# Nanobody recognition of a bacterial DUF1425 protein

The target was a bacterial DUF1425 domain-containing protein.

Target sequence: MKSVTVAFFALLLIFGCADKMSVKVVDNSIEGDIKVLSVNERIQEGGDLKEIQLHGENQTDAYIKLRYRVEWKDKDGFSVESLQSSWRELPVYKNADFNIRLIAPSPKAVKYMIFINK

Its site comprised strand residues, including V36 to E41 and K111 to I114, and a flanking loop running through M21 and V25. The binder was a nanobody.

Starting sequence: QVQLQESGGGLVQAGGSLRLSCTYSGQTDSINVFGWFRQAPGKERETVATIWIFFKLPQYADAVKGRFTISRDNAKDTVYLEMNSLKPEDTAVYYCASAEWWSLDGDLDNWGQGTQVTVSS

This is the structural model for those sequences.
């Protein structure tokens, strides 16, 4: 007498794919130098890992060496360890766009924060 | 702790306009995103619009694109939802919410009590 109710809750959890929203945090030192154009989320084809793509643009007439890292948490707010928590560099020429592509380190990683500076 | 309070709901005829306000207070320096959500009777809560603090990137559900506008006035500690060309299907309780960390499952950190919007035909 419980199976039908569980199936309906599973459908409701999939609504996250209709949300085009994602959490991102930028270090104040880069405010105004870049513009975020979009953040897209999907579940990877053939798997259960979340994929996030941040598309941005260097708003300045100068070369910028971006640095970014990502922290992940599970639904209960506990940290999910990954190599993505280390700073990485992304060179962006003046007025050029850029993409940051992230794959969740495990299926339990559902919350994230992207840190970006220069 | 963050506190959110909605206002500006009410009764309006189809084609009309309303502006919802959400004032925020408390430990607000950790907020990175605000959102407006709605729940109609017998339906699940759905995202309507969000806005990011640093990039001021508004995003909208397809059902409200071109009709609704989310904005933030940091000087007044307020997030707005300007609703135009209202339809009966927009009838719902509207909630303001905030988060430090966006959750891909839509479960944000702080929620207001909600404000009723009713659109008559």
């Amino acid at each position: 007498m419980k199976s039908v109710t569980v199936a309906f809750f599973a459908l409701l959890l999939i609504f996250g794919c209709a949300d085009k929203m994602s959490v991102k945090v930028v270090d104040n030192s880069i405010e105004g130098d870049i513009k975020v154009l979009s953040v897209n989320e999907r579940i990877q084809e053939g798997g259960d890992l979340k994929e996030i793509q941040l598309h941005g643009e260097n708003q300045t007439d100068a070369y910028i060496k971006l640095r970014y890292r990502v922290e992940w948490k599970d639904k209960d707010g506990f940290s999910v360890e990954s190599l993505q928590s280390s700073w990485r560099e992304l060179p962006v020429y003046k007025n050029a766009d850029f993409n940051i592509r992230l794959i969740a380190p495990s299926p339990k990683a559902v919350k994230y924060m992207i840190f970006i500076n220069k | 702790q963050v506190q959110l309070q909605e206002s500006g709901g009410g009764l309006v005829q189809a084609g009309g306009s309303l502006r919802l306000s959400c004032t925020y207070s408390g430990q607000t320096d950790s907020i990175n995103v605000f959102g407006w959500f709605r729940q109609a009777p017998g339906k699940e809560r759905e995202t309507v619009a969000t806005i990011w603090i640093f990039f001021k990137l508004p995003q909208y559900a397809d059902a409200v694109k071109g009709r609704f506008t989310i904005s933030r006035d940091n000087a007044k500690d307020t997030v707005y939802l300007e609703m135009n060309s209202l339809k009966p299907e927009d009838t719902a309780v509207y909630y303001c919410a905030s988060a430090e960390w966006w959750s891909l499952d839509g479960d944000l950190d702080n929620w207001g009590q909600g404000t009723q919007v009713t659109v008559s035909s």

All structures and outcomes here came from a predictive model rather than measurement, and real binding may differ. Numbering is sequential along each chain, not an antibody scheme. Each step mutated the parent, the best binder up to that point.

## CDR3 and the target's 110–113 stretch

The first step combined W101->Q and S103->D. W101 had rested against target E71, W72, K73 and K111 to M113, and S103 against K111. By the model's reckoning, the variant was a weaker binder than the parent. It could not be placed reliably, perhaps because glutamine cannot replace tryptophan's broad ring.

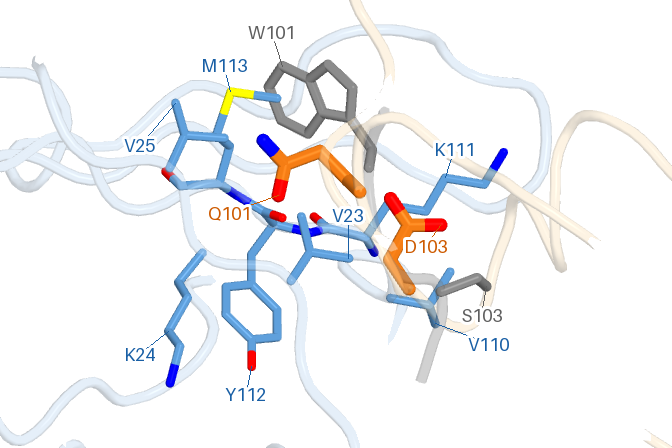
W101->Q and S103->D laid onto the parent's pose near target K111 and M113, with old side chains gray, new ones orange and target residues blue. Here and below, any dashes link polar atoms that lie close in one sampled model; only those that persist from model to model count as bonds in the text.

Next came W102->I and L104->R. W102 had touched target M21 and S22, while L104 lay among target E41, K50, V110 and Y112, hydrogen-bonding to V110 backbone to backbone. Predicted binding underperformed the parent's. No dependable pose emerged; arginine may have been uncomfortable beside target K50.

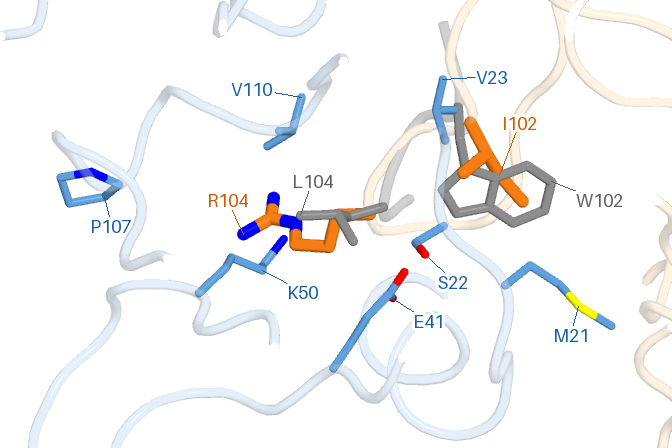
W102->I and L104->R laid onto the parent's pose near target M21, E41 and K50.

S103->D and L104->P altered the residues meeting target K111 and V110. The pair seemed to diminish predicted affinity. The pose was uncertain, and proline, lacking an amide hydrogen, may have broken the backbone pairing.

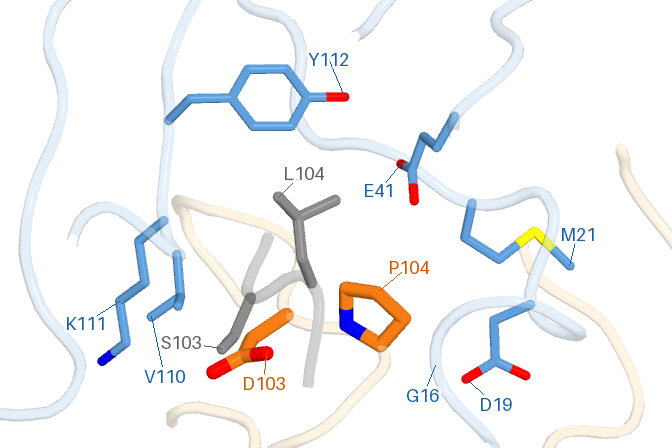
S103->D and L104->P laid onto the parent's pose near target V110 and K111.

F54->S replaced a ring lying against target V25 and V26, and L104->F enlarged the residue beside target V110. Next to the parent, the variant was predicted to bind better, and it was carried forward. In a shifted pose, S54 hydrogen-bonded to the target's V25 backbone, while F104 kept its backbone bond and also reached target I52 and W72. Either mutation could have been responsible.

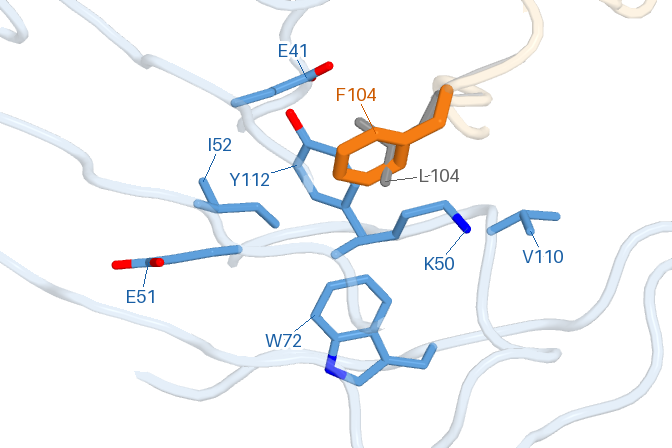
L104->F among target I52, W72, V110 and Y112.

S30->G changed a residue without lasting target contact, and S103->T the neighbor of target K111. The model judged this a stronger binder, making it the parent. G30 stayed clear and T103 still met K111, but the pose moved, taking binder W52 from target S22 to V39 and Y112. Threonine's branching may have steadied CDR3, though glycine could also have contributed.

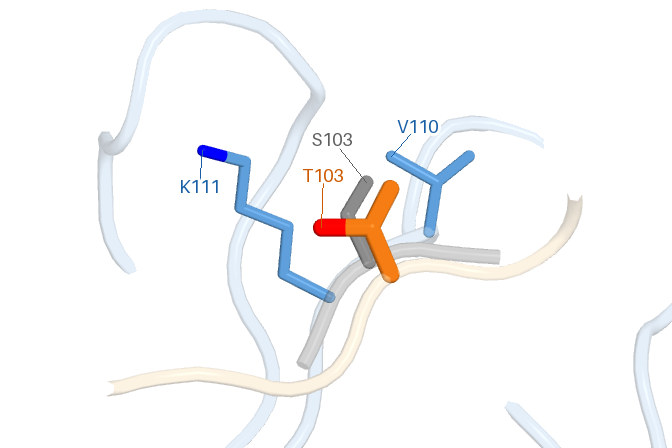
S103->T beside target V110 and K111.

N32->K altered a residue grazing target V25, and F104->L shrank the ring that reached target I52 and W72. Modelled binding fell far short of the parent's. With no trustworthy pose, the contacts could not distinguish the added charge from the lost ring.

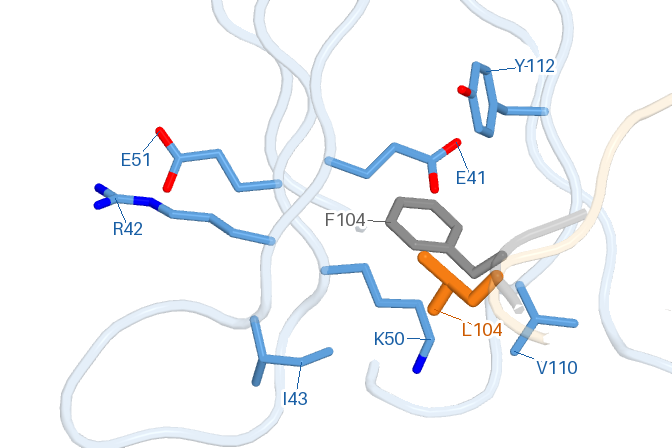
F104->L laid onto the parent's pose near target E41, K50 and Y112.

## CDR2 and the hydrophobic patch

F55->Y was paired with T103->N. F55 had nestled among target V25, V26, V36, V39, L54, I114 and I116, and T103 beside K111. Together the mutations seemed to cut predicted affinity sharply. No convincing complex resulted, possibly because a hydroxyl is costly to bury in so oily a patch.

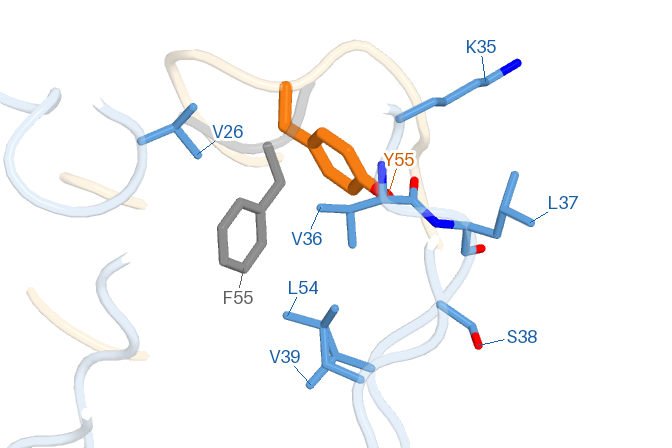
F55->Y laid onto the parent's pose near target V36, V39 and L54.

T28->L changed a residue away from the interface, and L57->I one stretched along target V36 to V39. The variant was expected to bind far worse than the parent. L28 stayed out of contact, I57 retained only V36, and the shifted pose lost the salt bridge from binder D109 to target K111. Branching near the backbone may have prevented isoleucine from lying along the strand.

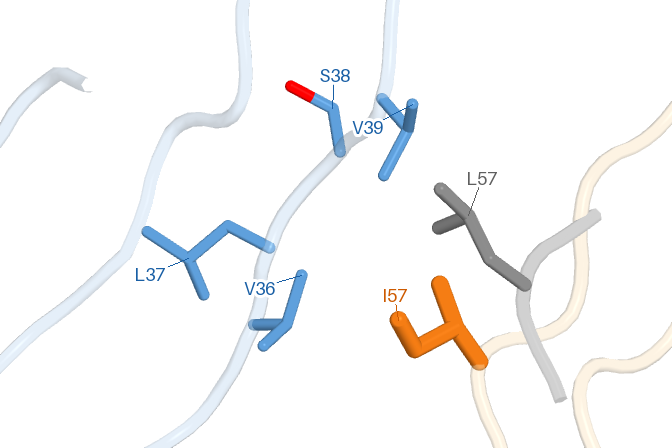
L57->I beside target V36 to V39.

P58->T replaced a proline with no stable target contact, and F104->L again removed the ring beside target I52 and W72. By the model's reckoning this was a stronger binder, and both mutations were kept. T58 remained unengaged and L104 gave up I52. Binder D105 gained a salt bridge to target K50 and a backbone hydrogen bond to E41, despite nearing its like charge. Leucine was evidently acceptable, casting suspicion on N32->K in the earlier pairing.

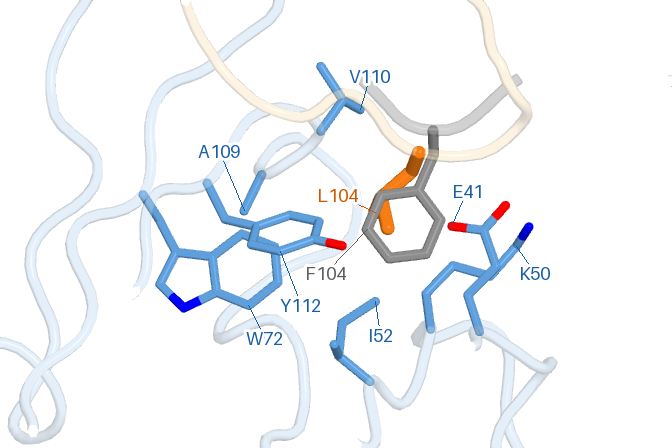
F104->L among target E41, K50, W72 and Y112.

F55->D and L104->H changed the residues seated against target V36 and L54 and against V110 and Y112, respectively. Computed binding greatly underperformed the parent's. The model settled on no pose, plausibly because both largely nonpolar niches had received polar groups.

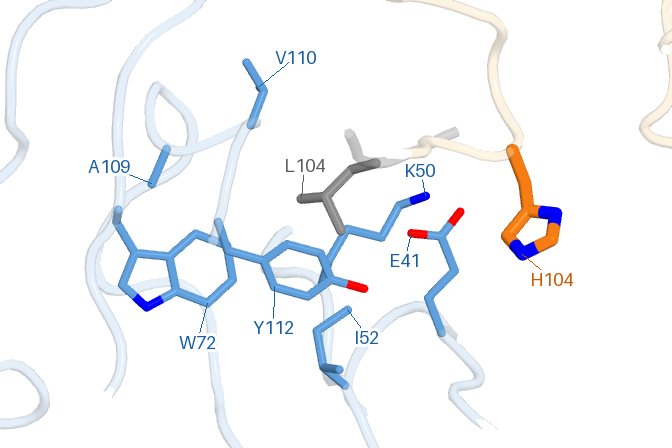
L104->H laid onto the parent's pose near target K50, V110 and Y112.

## The flanking loop and the central strands

I31->L altered a residue without a regular partner, and S54->G removed a side chain touching target V25. The pair seemed to enhance predicted affinity and became the parent. L31 brushed target M21, and G54 skimmed V25 and V26. Binder F55 regained target I114, and W102 hydrogen-bonded to target E41. Glycine's flexibility may have helped F55 settle, although its effect was not isolated.

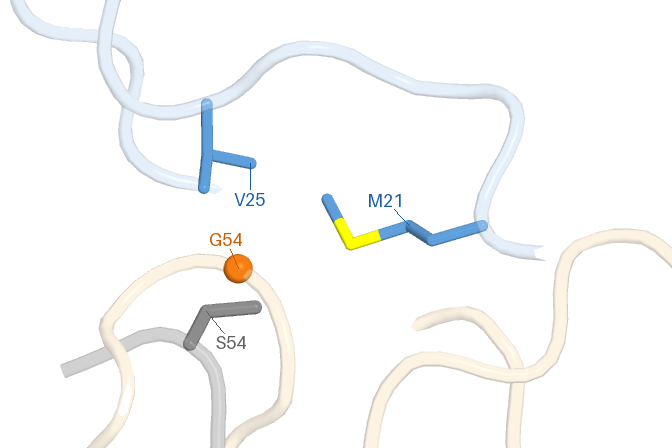
S54->G near target M21 and V25.

G30->Y enlarged a residue just reaching target S22, while W101->A removed the ring spanning target E71 to K73 and K111 to M113. Next to the parent, predicted binding was far worse. Y30 found no steady partner and A101 kept only M113. A new hydrogen bond from binder T103 to target K111 apparently could not repay the lost surface.

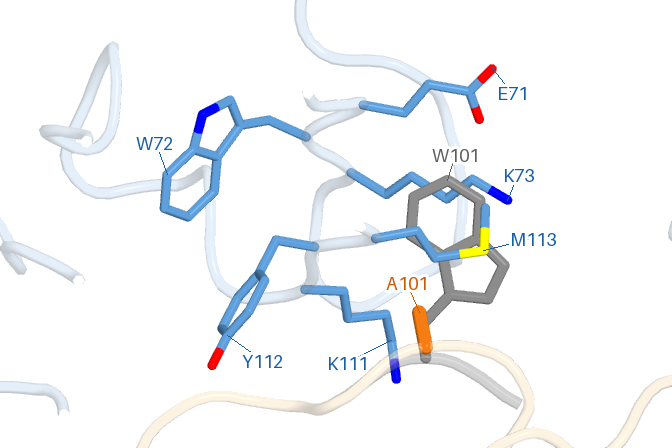
W101->A near target W72, K111 and M113.

Q59->H was joined by W101->E. Q59 had touched target S38 and hydrogen-bonded to the V39 backbone, and W101 had covered the surface around target W72. The model rated the variant a much weaker binder. Its placement was unresolved; glutamate probably made a poor substitute for the ring, especially near target E71.

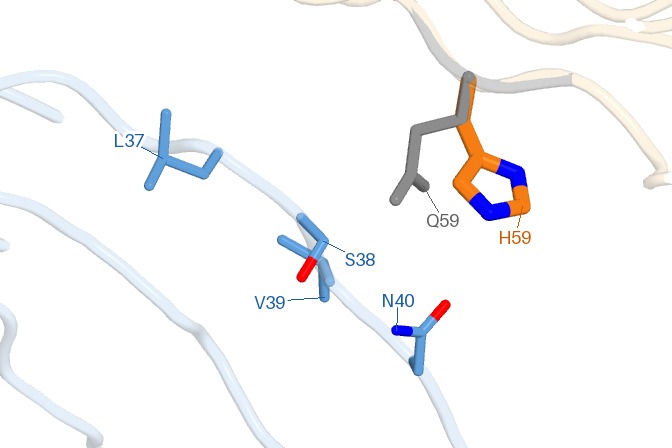
Q59->H laid onto the parent's pose near target S38 and V39.

F55->L trimmed the ring in the patch around target V36, and T103->P changed a residue against target V110 and K111. Modelled binding underperformed the parent's. L55 held V25, V36 and L54 but lost V26, V39 and I114, while P103 made only glancing contacts. Leucine probably underfilled the patch, and proline may have distorted CDR3.

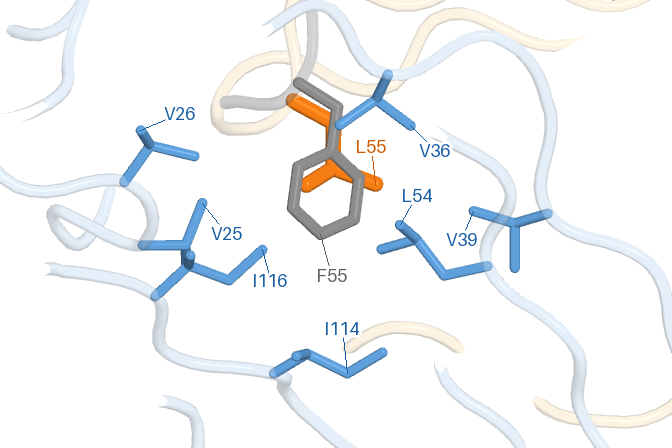
F55->L among target V25, V36, L54 and I114.

G30->E and L31->Q changed residues in light contact with target S22 and M21. They seemed to diminish predicted affinity greatly. No reliable pose was found, and such faint original contacts did not explain the size of the loss.

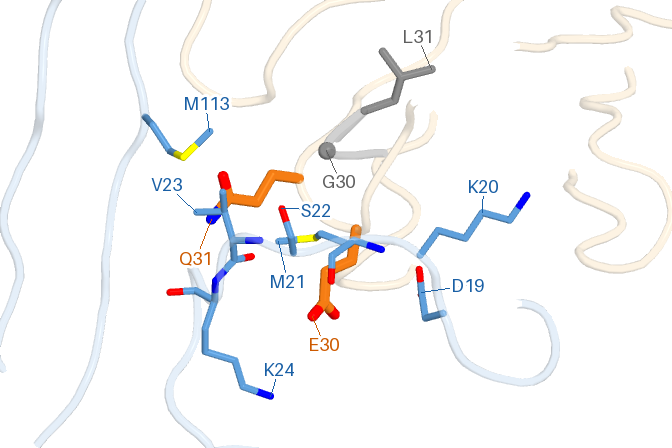
G30->E and L31->Q laid onto the parent's pose near target M21 and S22.

F55->Y and T103->Y placed tyrosines at the positions facing the hydrophobic patch and target V110 and K111. The variant was computed to bind worse than the parent. Y55 kept most of the patch and hydrogen-bonded to the target's I114 backbone, and Y103 bonded to K111. However, binder W52 lost target Y112 and W101 lost target W72, suggesting that the added bulk displaced useful packing.

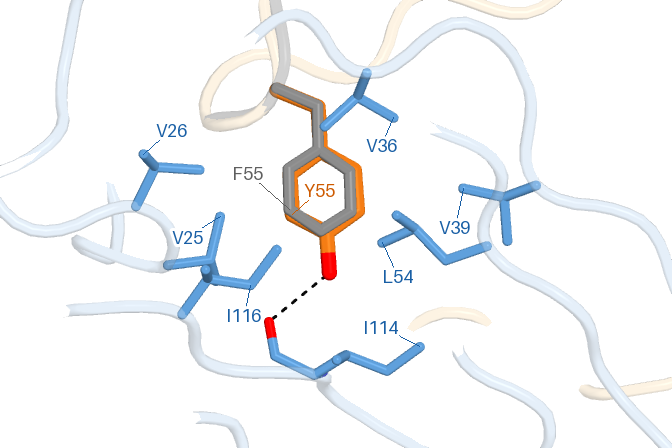
F55->Y among target V36, V39 and I114.

L31->P replaced the residue brushing target M21, and L57->F the one along target V36, L37 and S38. By the model's reckoning, this was a far weaker binder. P31 lost contact, F57 traded L37 for V39, and binder F55 lost V39. The new ring may have crowded F55, or proline may have strained CDR1.

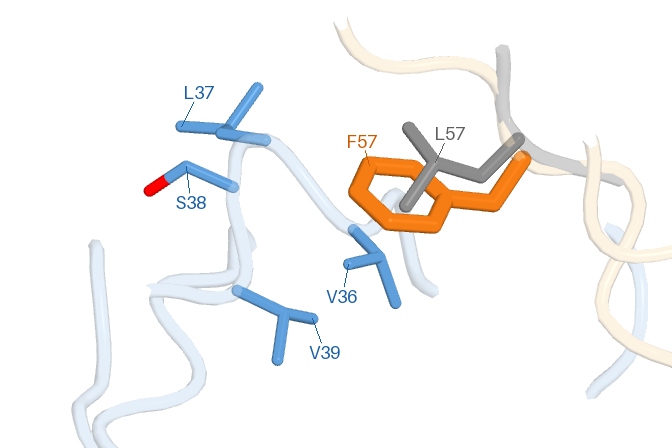
L31->P's partner mutation, L57->F, beside target V36 to V39.

I53->G removed a side chain skimming target D19 and M21, and L104->M changed the residue among target E41, K50, W72, V110 and Y112. Predicted binding fell well below the parent's. G53 only grazed M21, and M104 kept its backbone bond but lost W72. As the pose shifted, binder F55 left target V26, V39 and L54, hinting that I53 had supported CDR2.

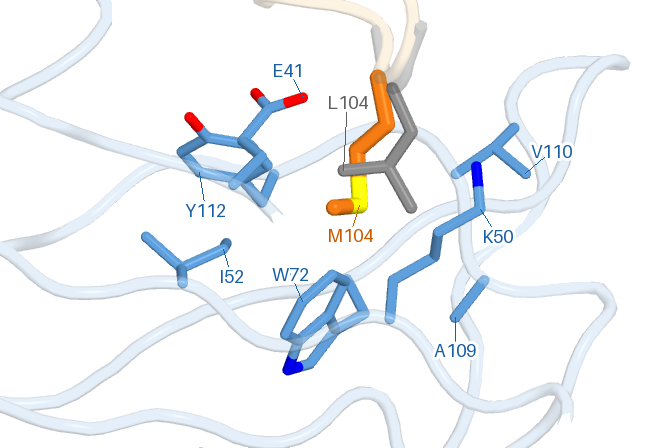
L104->M among target E41, K50, W72 and Y112.

## What the target wants from a binder

The best design arose at the I31->L and S54->G step. It differed from the start by S30->G, I31->L, F54->G, P58->T and S103->T, and was predicted to bind far better, with a confidently modelled interface.

Final sequence: QVQLQESGGGLVQAGGSLRLSCTYSGQTDGLNVFGWFRQAPGKERETVATIWIGFKLTQYADAVKGRFTISRDNAKDTVYLEMNSLKPEDTAVYYCASAEWWTLDGDLDNWGQGTQVTVSS

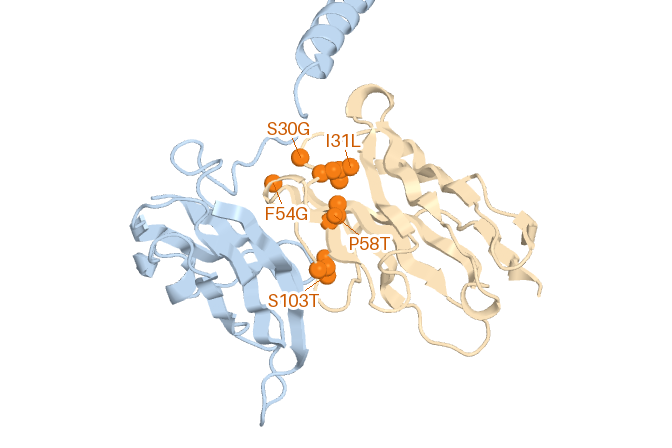
The final complex, target pale blue and binder pale orange, with side chains that differ from the start as orange spheres.

The predictions favored phenylalanine at binder position 55, filling the patch around target V36, V39 and L54, and tryptophan at 101, spanning target W72 and M113. Position 104 suited leucine or phenylalanine, with its backbone paired to target V110. Binder L57 and Q59 followed the strand from target V36 to V39, while W52 and W102 met target Y112. Small residues served well at 54 and 103.

Modelled salt bridges complemented this core, linking binder K56, R72, D105 and D109 to target E31, D19, K50 and K111, respectively.

Because mutations came in pairs, individual preferences remain inferences. The predictions nevertheless argued against shrinking or charging positions 55 and 101, adding a hydroxyl to F55, reshaping L57, putting polar side chains at 104, or placing proline at 103 or 104. Extra hydrogen bonds did not appear to compensate for lost hydrophobic packing.